Interviewer: The target is a transposase IS110-like N-terminal domain-containing protein from Bradyrhizobium.

Target sequence: MMAQNEVVVVGIDVAKDKVDACIRSLSQRQTFPSTAEGQRALIRWLRKHKVGKAVMEASGGYERDWAKALRDARIEVRIVDPKRVRSFAPHPP

Starting nanobody, numbered sequentially along its chain: QVQLQESGGGLVQAGGSLRLSCAVSGITDNNYNVYWYRQAPGKQRELVAIIYDDGSTKYADSAKGRFTISRDNTKNTVYLQMDNLKPEDTAVYYCNALHRGRSYWGQGTQVTVSS

Backbone model:
């Protein structure tokens, strides 16, 4: 079933040395290193795909710099609690 | 409000050509991307081509060399020129416009390529 109108959401899987970004509705994915250059590249990629919102899982603090960078770039970020991770892992397209 | 209308689909013999159109209404600043997808019965929807607001393009491997995406901002219309069509190109083709964090879909247009 195809939605007529929806927010473009990126899911960001945060690790110590990288993030994996996936815009499931667009079938677009890319990996970015945990560096200043990687942060700038992620932001540029999100803007190129007109992303409206990012969702990332709390990841032992590794997510904090990424979330700050995205918010400073005026991209809405929601950090979800890993204790109840159901929103983007168990329901693939 | 934002609306997308695909047209140009139909029945064509293998080796033939079709031009699909995606007319976008309700967006006035030209700051939108258009993605063409297709979905054959029993298969997952797959990306065919992208044209970004700056005019740059990206193609899936299955489309390279045969399909050309283009846009006319004076008409707010994006085109997908499909040449050398093959039976495996048979699908419903959808355009998807991305504007200011939101995604808008058309209803789709059927392309049927007979052998």
């Amino acid at each position: 079933m195809m939605a007529q109108n929806e927010v473009v959401v990126v899911g960001i899987d945060v690790a110590k040395d990288k993030v994996d970004a996936c815009i499931r509705s667009l079938s677009q994915r890319q990996t970015f290193p945990s560096t200043a250059e990687g942060q700038r590249a992620l932001i540029r990629w999100l803007r190129k795909h007109k992303v409206g919102k990012a969702v990332m899982e709390a990841s032992g603090g590794y997510e904090r710099d990424w979330a700050k960078a995205l918010r400073d770039a005026r991209i809405e970020v929601r950090i979800v609690d890993p204790k109840r991770v159901r929103s983007f892992a168990p329901h693939p397209p | 409000q934002v609306q997308l209308q695909e047209s140009g689909g139909g029945l064509v013999q293998a080796g033939g050509s079709l031009r699909l159109s995606c007319a976008v209404s309700g967006i006035t600043d030209n700051n939108y991307n258009v993605y063409w997808y297709r979905q054959a019965p029993g298969k997952q929807r797959e990306l065919v081509a992208i044209i970004y607001d700056d005019g740059s393009t990206k193609y899936a491997d299955s489309a390279k060399g045969r399909f050309t995406i283009s846009r006319d901002n004076t008409k707010n219309t994006v085109y997908l020129q499909m040449d050398n069509l093959k039976p495996e190109d048979t699908a419903v083709y959808y355009c998807n416009a991305l504007h200011r964090g939101r995604s808008y879909w058309g209803q789709g247009t059927q392309v049927t390529v007979s052998s």

Designer: All structures and binding effects here are computed estimates, which only experiments could confirm.

Interviewer: Take R102S, in the binder's CDR3. Is the prediction better, worse or a tie?

Designer: Worse. R102 hydrogen-bonds to the target's N5 and rests against E6, both on a strand. Serine only grazes that area, probably because it is too short to cover the strand. The starting design remains the parent, the one each variant must beat.

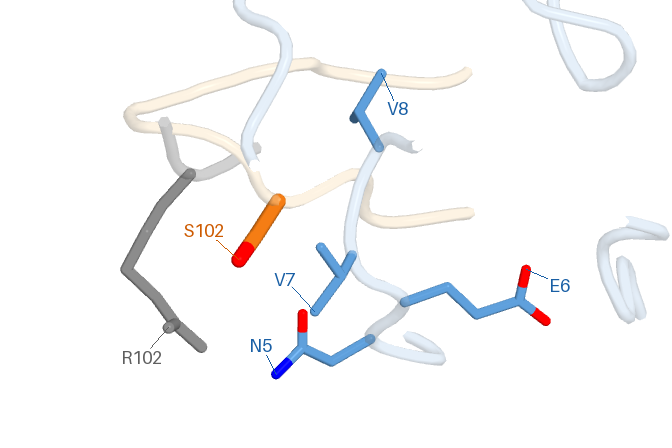
R102S beside target N5, E6, V7 and V8, with the old side chain in gray, the new one in orange and target residues in blue. These views use one predicted model apiece and draw its polar contacts as dashes; a bond that most other predictions lack is treated as absent in the text.

Interviewer: Next door, is the S103R variant predicted to bind more tightly than the parent?

Designer: Yes, more tightly. S103 holds the target's E6 backbone to backbone. Arginine keeps that bond, lies against E6 and S25, forms a salt bridge with E6, and hydrogen-bonds to S25 and its backbone. That reach and positive charge seem to outweigh losses elsewhere: binder Y35 lets go of target H49, and binder Y37 loses its bond to the target's L26 backbone. This becomes the parent.

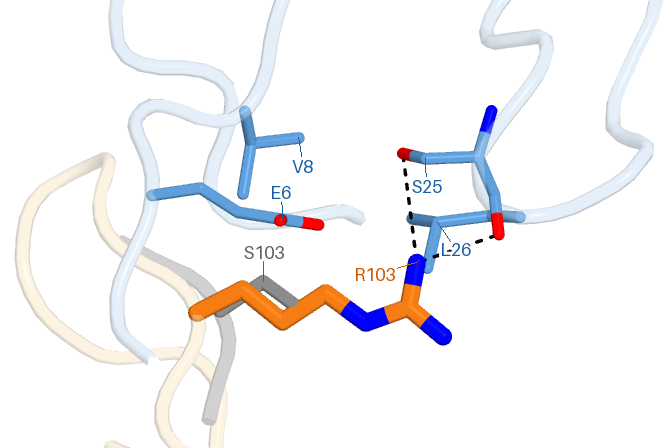
S103R with target E6, V8, S25 and L26.

Interviewer: Does N31D, in CDR1, undermine what the parent does well?

Designer: No, it keeps pace in the predictions. In this parent, N31 only brushes the target's K50, while aspartate forms a salt bridge with it. The charges match, but exposed ion pairs often gain little over contact with water, which may explain the tie. N31 stays.

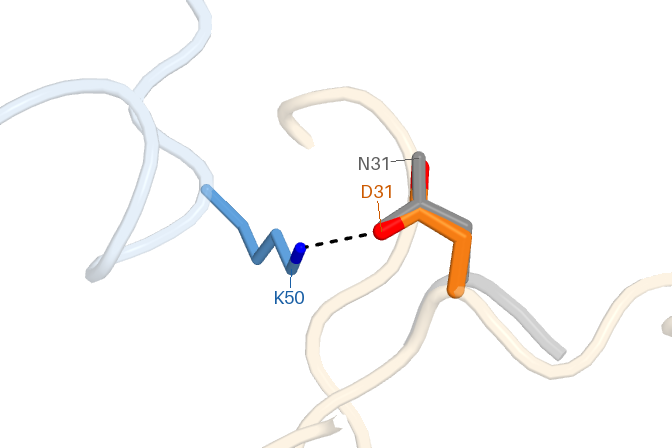
N31D with target K50.

Interviewer: How would you tag R102A: better, worse or tie?

Designer: Worse, as modelled. The parent's R102 bonds to target N5 and leans on V7, and alanine makes only glancing contact. As with serine, a small side chain appears to leave too much of the strand uncovered, so arginine stays.

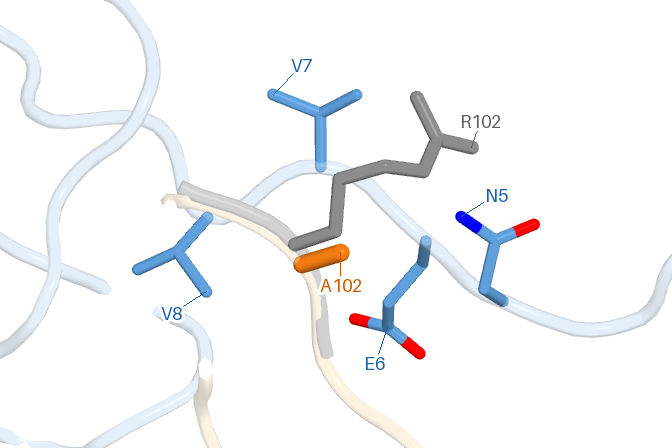
R102A with target N5, E6, V7 and V8.

Interviewer: In CDR2, should we expect tighter binding from Y52V?

Designer: No, the prediction is far weaker binding. Y52 lies against K48 on a target helix. With valine there is no reliable docked arrangement, so I can't describe new contacts. A plausible reading is that a small, branched side chain cannot replace the broad ring. The parent keeps its tyrosine.

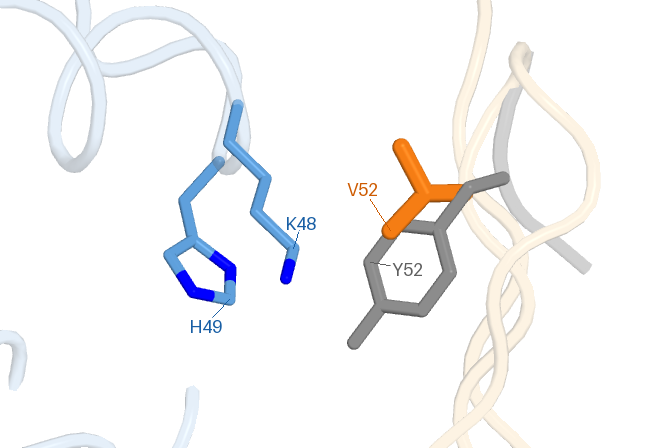
Y52V with target K48 and H49.

Interviewer: Does R102F set the parent back?

Designer: No, the two come out about level in the predictions. Phenylalanine gives up arginine's hydrogen bond to target N5 but still sits against V7. That suggests neither the charge nor that bond is essential if enough nonpolar surface meets the strand. The parent is unchanged.

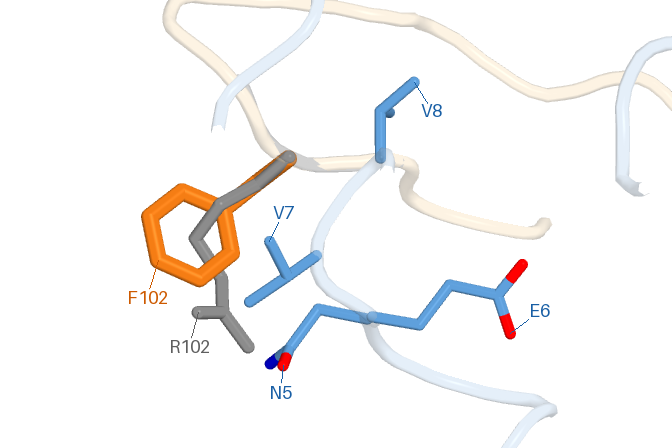
R102F with target N5, E6, V7 and V8.

Interviewer: What is the verdict on L98E, in CDR3?

Designer: Far worse, by prediction. L98 nestles against the target's V8, L26 and K50. Glutamate retains L26 and K50 but loses V8, which binder R103 now touches. Despite the nearby lysine, no salt bridge appears, and a charge is probably costly in this largely hydrophobic spot. The replacement is dropped.

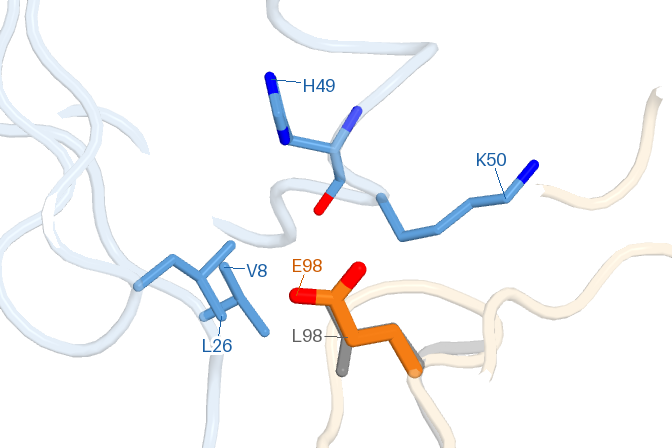
L98E with target V8, L26, H49 and K50.

Interviewer: Does the R102M variant bind more tightly in the models?

Designer: Yes, it is predicted to. Where arginine bonds to target N5 and leans on V7, methionine lies along N5, E6 and V7. Binder W105 also gains contact with target A3 and a backbone hydrogen bond to N5. A long, flexible, nonpolar chain may follow the strand better than a rigid ring, while covering what serine and alanine cannot. This is the new parent.

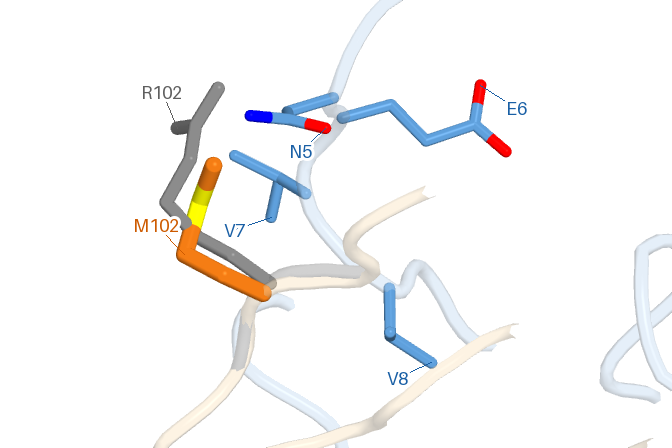
R102M with target N5, E6, V7 and V8.

Interviewer: Does D53E, in CDR2, take anything away from that parent?

Designer: No, its predicted binding holds about even. Aspartate and glutamate both form a salt bridge with the target's K50, whose flexible side chain can presumably meet either length. With no clear gain, D53 stays.

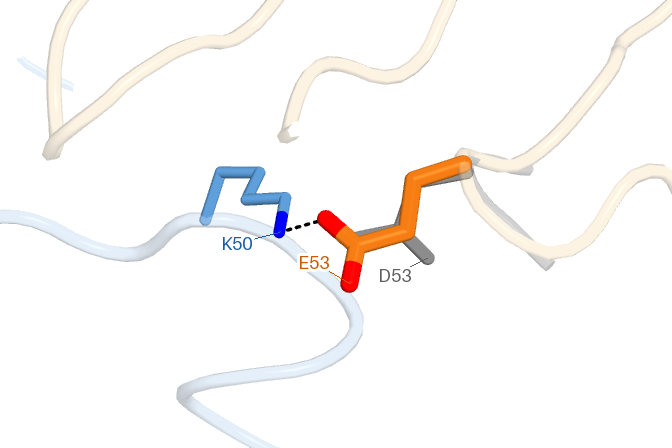
D53E with target K50.

Interviewer: Better, worse or tie for Y52I?

Designer: Far worse, as computed. Here Y52 covers the target's K48 and H49, while isoleucine reaches only K48. Hydrogen bonds appear from binder Y35, K58 and R103 to target H49, Q28 and S25 respectively, and binder W105 loses its bond to N5. Together with valine, this suggests that hydrophobicity alone is insufficient and the tyrosine's breadth matters. Y52 is retained.

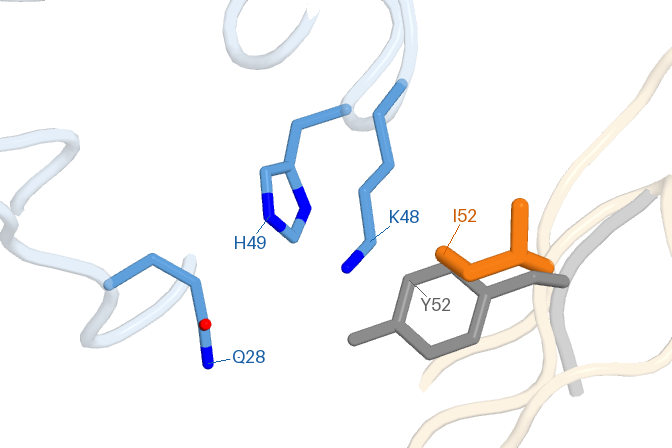
Y52I with target Q28, K48 and H49.

Interviewer: Is L98V expected to tighten binding?

Designer: Yes, tighter binding is predicted. Valine touches the same target residues as leucine: V8, L26 and K50. Around it, binder Y35 regains its packing and hydrogen bond with H49, and binder Y37 its bond to the L26 backbone, though binder W105 loses its contact with A3 and its bond to N5. Perhaps the smaller hydrophobic residue lets those tyrosines settle closer. This variant takes over as parent.

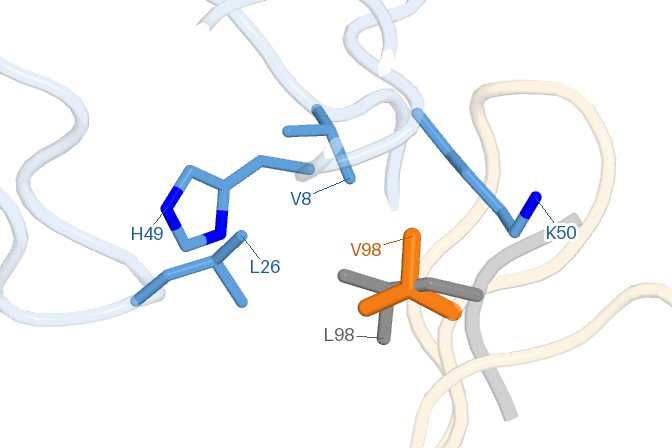
L98V with target V8, L26, H49 and K50.

Interviewer: Does G101Y, also in CDR3, undercut the parent?

Designer: No, it is computed to do about as well. Tyrosine preserves glycine's backbone hydrogen bonds to target V8 and K50, and adds packing against K50, V51 and G52. Binder N96, R103 and W105 also pick up contacts around P92 and P93, at the target's chain end. The contacts don't explain why these additions bring no clear gain. Glycine stays.

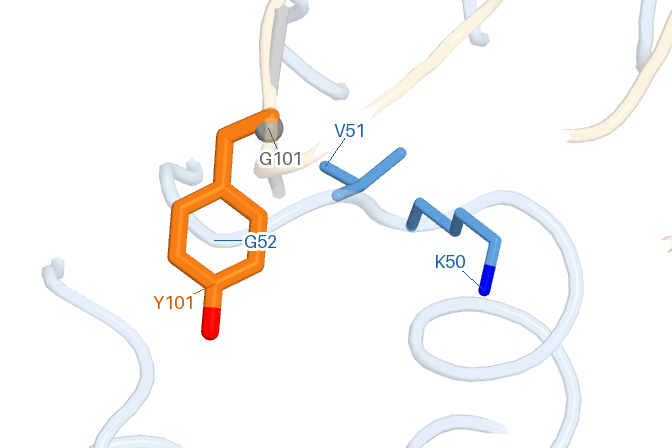
G101Y with target K50, V51 and G52.

Interviewer: Which tag does Y104R get, at the end of CDR3?

Designer: Far worse, in the prediction. Y104 rests on the target's N5, and arginine does too, even adding a hydrogen bond. But binder W105 loses its backbone pairing with target Q4, binder R45 its bond to the S25 backbone, and binder Y35 its packing on H49. The ring may help hold the loop in a shape that supports those contacts. We keep Y104.

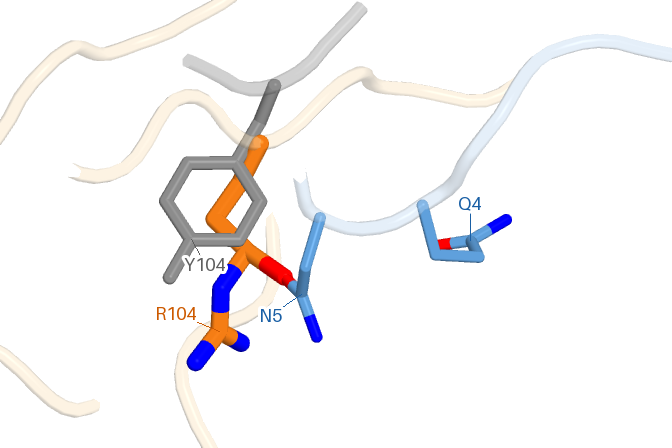
Y104R with target Q4 and N5.

Interviewer: Would V98F give a tighter modelled complex?

Designer: No, a much weaker one is predicted. Phenylalanine meets the same target V8, L26 and K50 as valine. However, binder R45 and K58 lose their hydrogen bonds to target S25 and Q28, and binder D53 no longer packs against K50. I infer that the ring is too bulky, which fits valine's advantage over leucine. V98 stays.

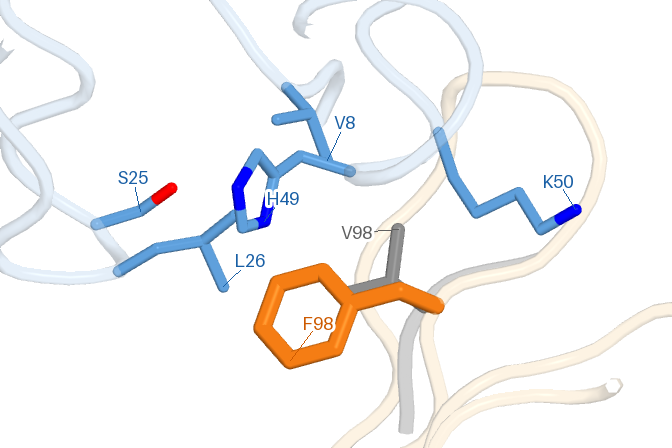
V98F with target V8, S25, L26, H49 and K50.

Interviewer: Does I50E, in the binder's CDR2, erode what the parent has?

Designer: Yes, the predicted loss is large. I50 only skims the target's Q28 and H49. Glutamate gains a hydrogen bond to Q28, but binder K58 loses its own, and the bonds from binder R45 to target S25 and binder W105 to target Q4 go too. A charge here may disturb the surrounding binder surface. Isoleucine remains.

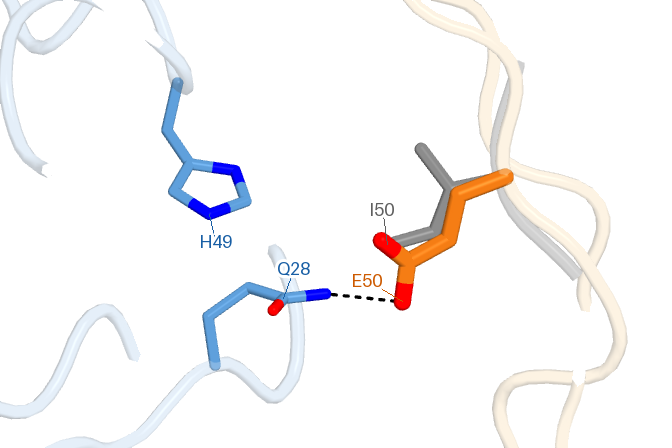
I50E with target Q28 and H49.

Interviewer: And S56N, further along CDR2: better, worse or tie?

Designer: The prediction is worse. S56 has only a faint contact with the target's K48, and asparagine has no lasting contact at all. Binder W105 actually gains a hydrogen bond to target Q4, so the contacts offer little explanation for the decline. The parent stands.

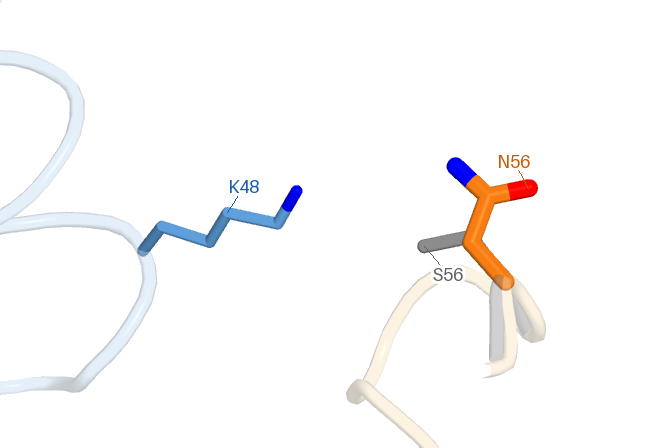
S56N with target K48.

Interviewer: Is the R103Y variant predicted to hold the target more tightly?

Designer: No, less tightly. Tyrosine keeps the backbone bond to target E6 and the packing on E6, S25 and L26, and it bonds to the S25 backbone. Binder D54 and S56 also gain a salt bridge and a hydrogen bond, respectively, with target K48. What goes is the salt bridge to E6. Since serine also trails arginine, that charge pairing probably matters. R103 stays.

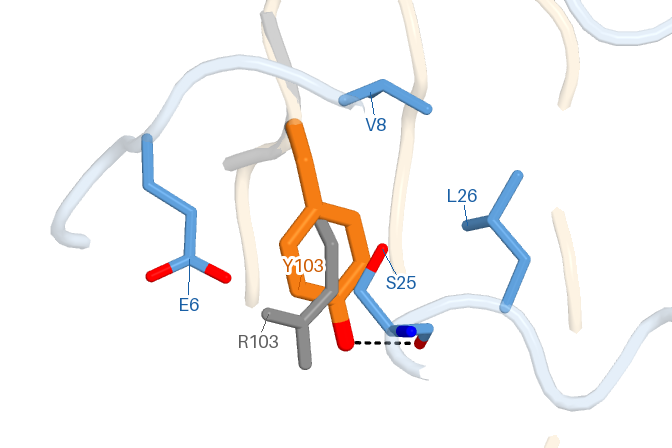
R103Y with target E6, V8, S25 and L26.

Interviewer: Which design comes out best overall?

Designer: The one carrying S103R, R102M and L98V. It is predicted to bind far better than the starting nanobody, and its modelled interface is a confident one.

Final sequence: QVQLQESGGGLVQAGGSLRLSCAVSGITDNNYNVYWYRQAPGKQRELVAIIYDDGSTKYADSAKGRFTISRDNTKNTVYLQMDNLKPEDTAVYYCNAVHRGMRYWGQGTQVTVSS

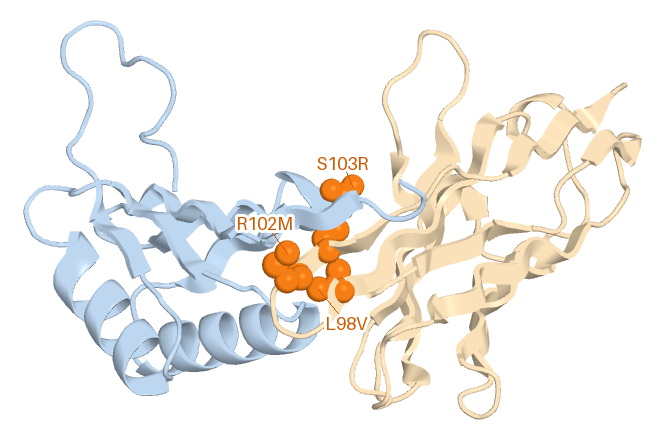
The whole final complex, with the target in pale blue, the binder in pale orange and the side chains that differ from the start as orange spheres.

Interviewer: So what does this target want from a binder?

Designer: The predictions favor a CDR3 running along the target's N-terminal strand, with backbone bonds from binder G101 to V8 and K50, from R103 to E6, and from the adjoining W105 to Q4. On the binder, they favor a compact hydrophobic valine at 98, a long nonpolar methionine at 102, arginine at 103 to pair with the target's E6, and tyrosine at 104.

Against the target's helices, they favor keeping binder Y52 over K48 and H49. Binder Y35 and Y37 also meet target L26, though neither is varied here. Either acidic residue at binder 53 can pair with the target's K50.

They disfavor glutamate at binder 50 or 98, a bulky ring at 98, small residues at 102, branched aliphatic ones at 52, asparagine at 56, serine or tyrosine at 103, and arginine at 104. An added contact alone is a poor guide: in these models, a new hydrogen bond can come with a much poorer design when contacts elsewhere give way.